Client: My target is a DUF101-domain-containing protein from core chlorophytes. How does the starting minibinder sit on it?

Target: MLLAGGSNLEEAFANAGLGMYNYMTPLTEIVPSCTWDFEVEGHDEQSLLYNFLDELLFVFSTDLLVCCELEVLHLDRETWKIRACGKGENFVRGQHASGTEIKAITYSAMQITEKDNDAEVFVIVDI

Starting design: GPKIRIDLDPNESITADADDVTEEELLEFLKERLGISSESLEKALEAFFEEIRSGKKKRKQLAIARSKGKFFAIVYDEDQ

Co-folded model of the target and the binder:
Amino acid sequence: MLLAGGSNLEEAFANAGLGMYNYMTPLTEIVPSCTWDFEVEGHDEQSLLYNFLDELLFVFSTDLLVCCELEVLHLDRETWKIRACGKGENFVRGQHASGTEIKAITYSAMQITEKDNDAEVFVIVDI
Amino acid sequence: GPKIRIDLDPNESITADADDVTEEELLEFLKERLGISSESLEKALEAFFEEIRSGKKKRKQLAIARSKGKFFAIVYDEDQ
């Protein structure tokens, strides 16, 4: 998983989330008919990324909700909180193709690199 | 035996036997094919191969996401 913000970490996190969902089901088949807001919190940069991706995984596993559009609206670097908005629909077996199941986010090899106009994220997930 | 698959944009995948690919060969391929050349990539691949060598999990994915590019994944699958 590589996050590179064109300009910031918010875009890199969102792209990681969309990339994760796309491996579980092709996002070209997902209609952005529902909107879903959420907040996550960490205590540092890596725990924030972990909890962000884990929340997306949790919502898919519990509500079958998958985002084809995802935006990190606010990333607070003092409190390590994210407010985000996703748009998508419920995954329906038989309608949406099943891809690779992601079982867990890990801290292994997790790297978050932020420069003035670029951000990258590397993370190993269990599949 | 175990496989390494590189998922590339636009929906291109390259698969190889894990025994036939070294970490350095993969790193050079990624630098050439994707235009990615960073210390972060080198560290991520090193950790990824260390996870594979530990033998604790049968399947792993190193996910690589960039804001100015495409999402990539390197998948290790110990397909028996």
């Amino acid at each position: 998983m590589l996050l590179a913000g064109g300009s910031n970490l918010e875009e890199a996190f969102a792209n990681a989330g969309l990339g994760m969902y796309n491996y579980m089901t092709p996002l070209t088949e997902i209609v952005p008919s529902c909107t879903w807001d959420f907040e996550v919190e960490g205590h540092d940069e890596q725990s924030l990324l972990y909890n962000f991706l884990d929340e997306l995984l949790f919502v898919f596993s519990t509500d079958l909700l998958v985002c084809c559009e995802l935006e990190v609206l606010h990333l607070d670097r003092e409190t390590w909180k994210i407010r985000a908005c996703g748009k998508g629909e419920n995954f329906v077996r038989g309608q949406h193709a099943s891809g690779t199941e992601i079982k867990a986010i890990t801290y292994s090899a997790m790297q978050i690199t932020e420069k003035d106009n670029d951000a990258e994220v590397f993370v190993i997930v269990d599949i | 035996g175990p496989k390494i698959r590189i998922d590339l944009d636009p929906n291109e995948s390259i698969t190889a036997d894990a025994d036939d690919v070294t970490e350095e060969e993969l790193l050079e391929f990624l630098k050439e094919r994707l235009g990615i050349s960073s210390e972060s990539l080198e560290k991520a691949l090193e950790a990824f191969f260390e996870e594979i060598r530990s033998g604790k999990k049968k399947r792993k994915q190193l996910a690589i996401a960039r804001s100015k590019g495409k999402f990539f994944a390197i998948v290790y699958d110990e397909d028996q």

Consultant: These structures and binding outcomes are all predictions, with no experimental affinities behind them. The binder's third strand pairs with target Val121, Val123 and Val125 through backbone hydrogen bonds. Its second helix covers target Phe122 and Ile124, while binder Asp7, Phe71 and Ala73 meet target Tyr23. Each round is compared with the parent, the best design so far.

Client: What does Ala73Leu do?

Consultant: Binder Ala73, in the fourth strand, rests against target Tyr23. With leucine, predicted binding is reduced. No reliable pose emerges, so crowding beside the ring is only a guess.

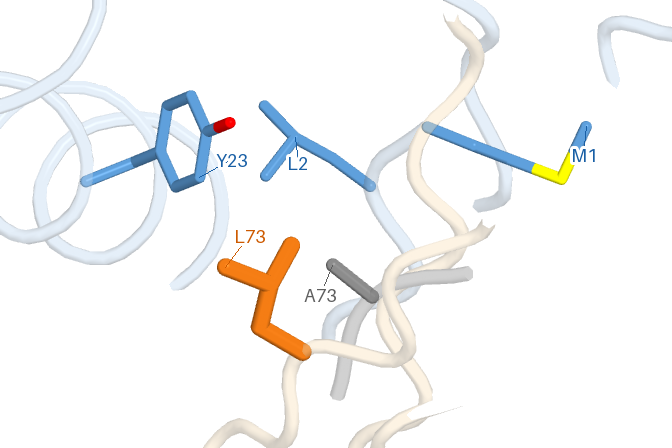
Ala73Leu near target Met1, Leu2 and Tyr23, with the old side chain gray, the new one orange and target residues blue. The close-ups each come from a single predicted structure, whose polar contacts are dashed; the text counts only contacts that most of the models share.

Client: And Ala63Val?

Consultant: Binder Ala63, in the third strand, makes a backbone hydrogen bond with target Val123. Computed binding goes down. The placement becomes uncertain; perhaps branching so close to the backbone fits badly here.

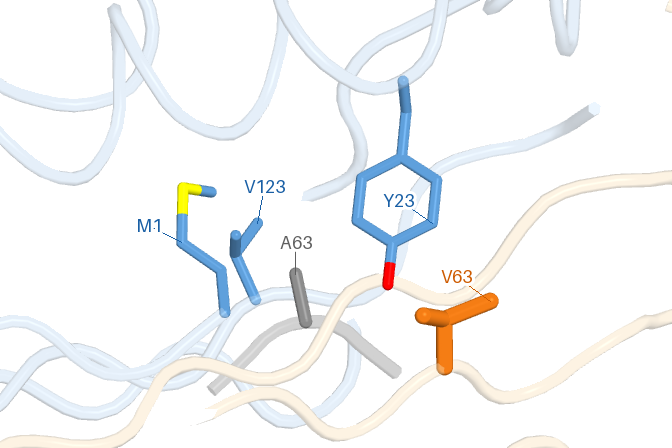
Ala63Val laid onto the parent's pose, near target Met1, Tyr23 and Val123.

Client: What about Ala63Tyr?

Consultant: It replaces the same alanine opposite target Val123, and gives a much poorer predicted binder. Again the pose is unreliable. A rigid ring may be too large for the space.

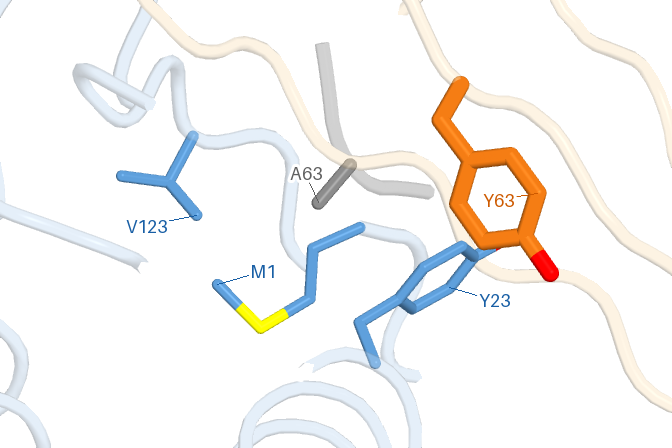
Ala63Tyr laid onto the parent's pose, near target Met1, Tyr23 and Val123.

Client: How does Ser40Ala fare?

Consultant: Binder Ser40, in the second helix, hydrogen-bonds to target Thr113 and touches Phe122. Predicted binding is improved, making this the parent. Alanine loses the hydrogen bond but keeps the ring contact. It favors helices and probably suits this nonpolar neighbor better.

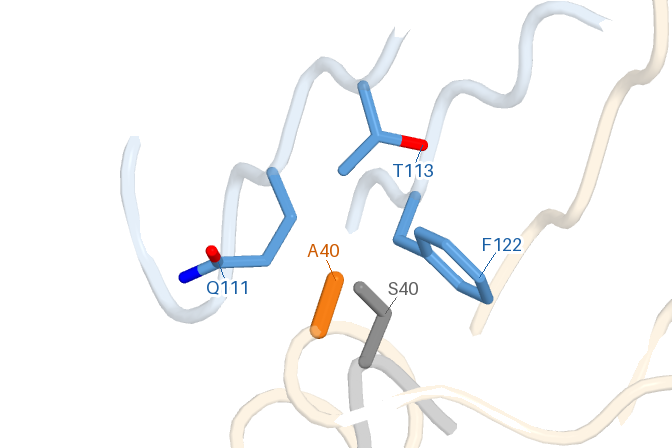
Ser40Ala beside target Gln111, Thr113 and Phe122.

Client: What happens with Ala65Leu?

Consultant: Binder Ala65, in the third strand, touches target Asn15 and Ala16 and pairs with Val121. Computed binding drops. Leucine retains only the Ala16 contact, the binder shifts, and its Gln61 loses a backbone bond to target Val125. The longer side chain seems to pry the strands apart.

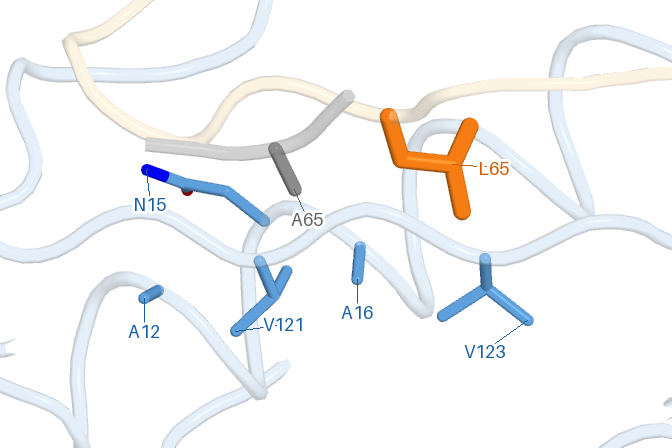
Ala65Leu among target Ala12, Asn15, Ala16, Val121 and Val123.

Client: And Ile36Leu + Gln61Leu?

Consultant: Binder Ile36, in a loop, grazes target Glu120. Binder Gln61, in the third strand, pairs with target Val125 and lies against it, Tyr23 and Ile127. The result is a better predicted binder, so both carry forward. Leu36 settles against target Glu120 and Phe122, while Leu61 keeps glutamine's contacts with a greasier side chain. Binder Lys68 gains a salt bridge to target Glu11 as binder Arg66 loses one to Glu120. Better nonpolar packing is plausible, but neither mutation can be credited alone.

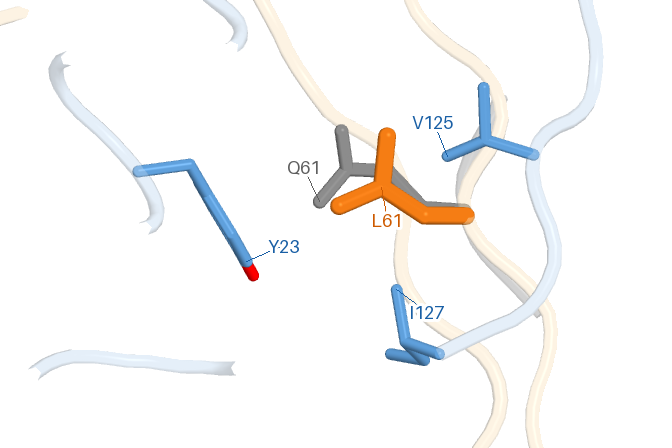
Gln61Leu beside target Tyr23, Val125 and Ile127.

Client: What does Ala63Leu do?

Consultant: The parent's Ala63 still pairs with target Val123. Predicted binding is essentially unchanged, and the parent stays. Leucine keeps that bond and reaches target Ala16, Gly19, Met20 and Val123. It may adapt where valine and tyrosine cannot, although those were made on an earlier parent.

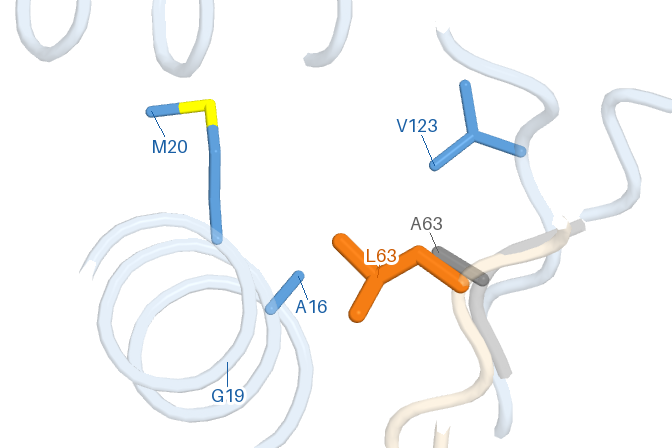
Ala63Leu against target Ala16, Gly19, Met20 and Val123.

Client: How about Ile64Tyr?

Consultant: Binder Ile64, in the third strand, leans on target Phe122. Here predicted binding is reduced. Tyrosine finds no consistent partner, and the bridge from binder Lys68 to target Glu11 disappears. The ring probably cannot fit where isoleucine does.

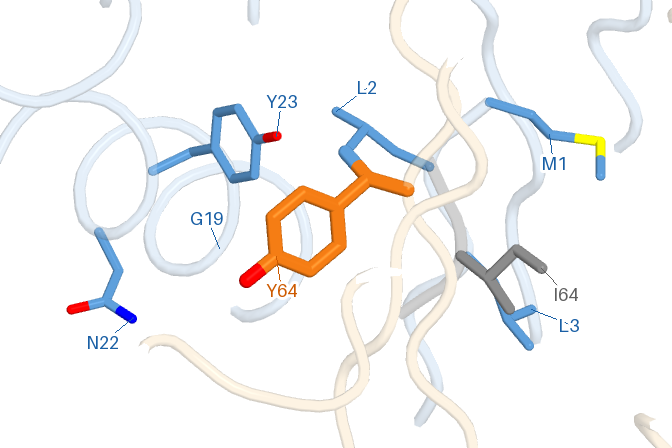
Ile64Tyr with the parent laid onto the new pose, near target Met1, Leu2, Leu3, Gly19, Asn22 and Tyr23.

Client: And Lys60Met?

Consultant: Binder Lys60, in the third strand, contacts target Ile124 and forms a salt bridge with Asp126. Computed binding goes up sharply, and this becomes the parent. Methionine keeps the Ile124 contact without the bridge, and binder Phe71 gains contact with target Tyr23. An uncharged chain likely covers isoleucine better, while an exposed salt bridge may be worth little.

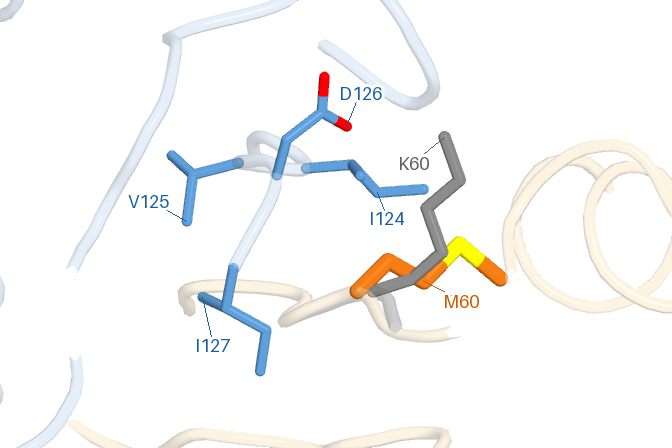
Lys60Met beside target Ile124, Val125, Asp126 and Ile127.

Client: What comes of Ala40Gly?

Consultant: Binder Ala40 now nestles against target Gln111, Thr113 and Phe122. Computed binding holds about steady, so alanine stays. Glycine only brushes those residues, suggesting that the earlier gain owes more to removing serine's hydroxyl than to alanine's packing.

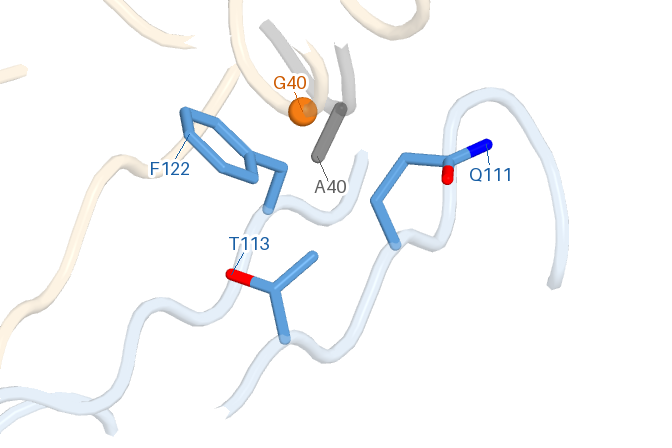
Ala40Gly near target Gln111, Thr113 and Phe122.

Client: What about Phe48Leu + Ala65Val?

Consultant: Binder Phe48, in the second helix, covers target Ile124; binder Ala65 touches target Asn15 and Ala16 and pairs with Val121. Predicted binding is about the same, and neither is kept. Leu48 still reaches Ile124, while Val65 preserves the pairing and adds side-chain contact with Val121. Valine's shorter reach may explain why it fits where leucine does not.

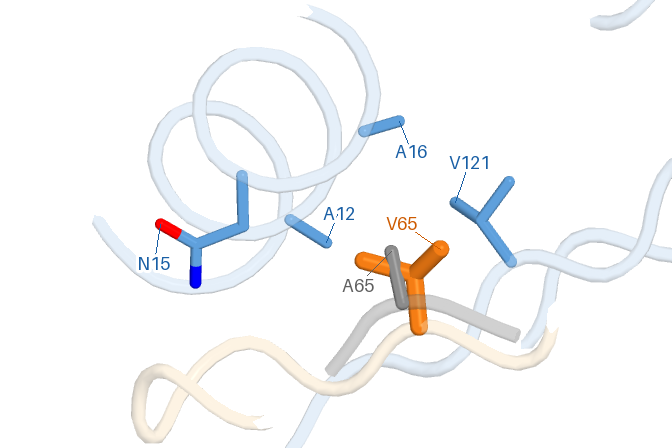
Ala65Val among target Ala12, Asn15, Ala16 and Val121.

Client: And Ala63Leu on the current parent?

Consultant: Binder Ala63 again offers just its backbone bond to target Val123. Predicted binding is effectively unchanged, so alanine remains. Leucine fills the same space by target Ala16, Gly19 and Met20, while nearby binder contacts reshuffle. More contact need not mean stronger predicted binding.

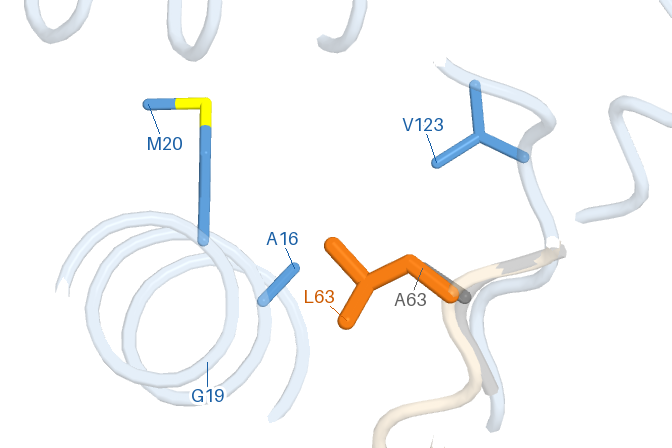
Ala63Leu beside target Ala16, Gly19, Met20 and Val123.

Client: How does Phe48Trp + Leu62Ile fare?

Consultant: Binder Phe48 sits on target Ile124, and binder Leu62, in the third strand, spans target Phe122, Val123 and Ile124. This is a far poorer predicted binder. Both new residues touch Ile124, but Ile62 loses Phe122 and Val123. Tryptophan's bulk, isoleucine's shape or both could be responsible.

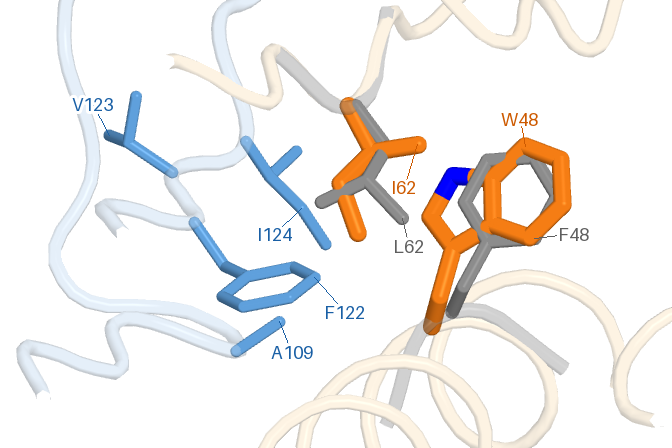
Phe48Trp + Leu62Ile near target Ala109, Phe122, Val123 and Ile124.

Client: What does Ala44Leu do?

Consultant: Binder Ala44, in the second helix, faces target Phe122. Computed binding falls steeply. Leucine still touches the ring, but binder Ala40, Leu41 and Phe48 lose target Gln111, Phe122 and Ile124, respectively. It appears to wedge the helix away.

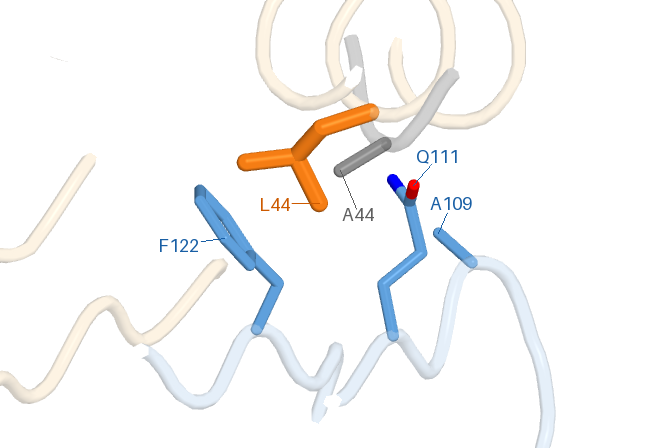
Ala44Leu near target Ala109, Gln111 and Phe122.

Client: And Ile64Val + Ala73Ser?

Consultant: Binder Ile64 contacts target Phe122, and binder Ala73 contacts target Tyr23. Predicted binding hardly moves, and the parent stands. Val64 keeps its contact, while Ser73 only skims Tyr23. That tyrosine loses binder Asp7 and Phe71 but gains a hydrogen bond from binder Arg5. Both positions seem to tolerate modest side chains.

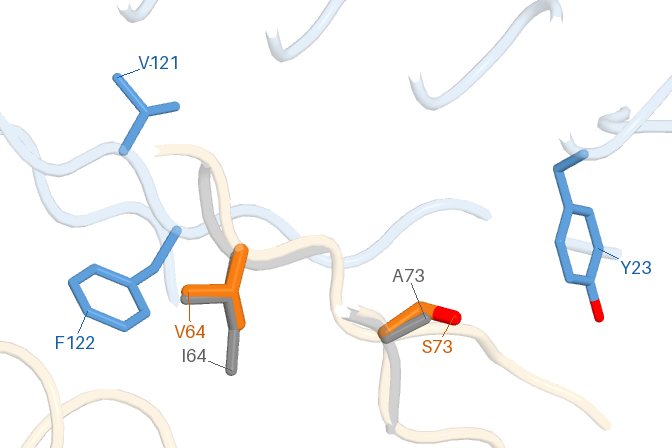
Ile64Val + Ala73Ser near target Tyr23, Val121 and Phe122.

Client: What about Ser67Thr?

Consultant: Binder Ser67, in a loop, touches target Asn8 and hydrogen-bonds to Asp118 and Ala119. Computed binding stays roughly level, so serine is retained. Threonine keeps bonding to Asp118 and adds contact with Glu11, but only packs against Ala119. These changes may offset each other.

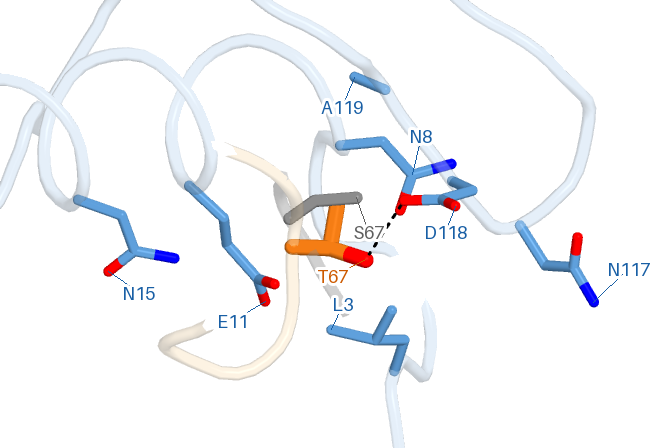
Ser67Thr near target Asn8, Glu11, Asp118 and Ala119.

Client: Which design is best overall?

Consultant: The one carrying Ile36Leu + Ser40Ala + Lys60Met + Gln61Leu. Its predicted binding is greatly improved over the start, with a confidently modelled interface.

Final design: GPKIRIDLDPNESITADADDVTEEELLEFLKERLGLSSEALEKALEAFFEEIRSGKKKRMLLAIARSKGKFFAIVYDEDQ

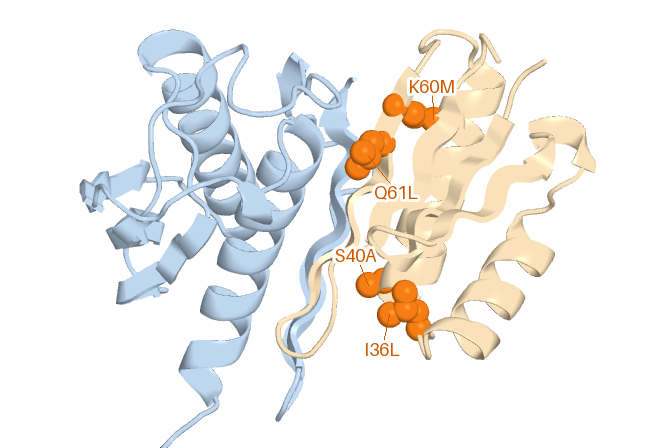
The final complex, with the target pale blue, the binder pale orange and side chains that differ from the start as orange spheres.

Client: So what does this target want from a binder?

Consultant: The predictions favor a strand whose positions 61, 63 and 65 pair with target Val125, Val123 and Val121, with nonpolar cover over target Phe122 and Ile124. On the binder, that means methionine at 60, leucine at 62, isoleucine or valine at 64, and phenylalanine or leucine at 48. Leucines at 36 and 61 are favored as a pair. Polar binder residues Lys57, Ser67 and Lys68 meet target Asp126, Asp118 and Glu11 around the edges.

The predictions also favor small binder residues at close approaches: alanine or glycine at 40, alanine at 44, alanine or valine at 65, and alanine or serine at 73. Position 63 accepts alanine or leucine. They disfavor leucine at 44, 65 or 73, valine at 63, tyrosine at 63 or 64, and Trp48 combined with Ile62.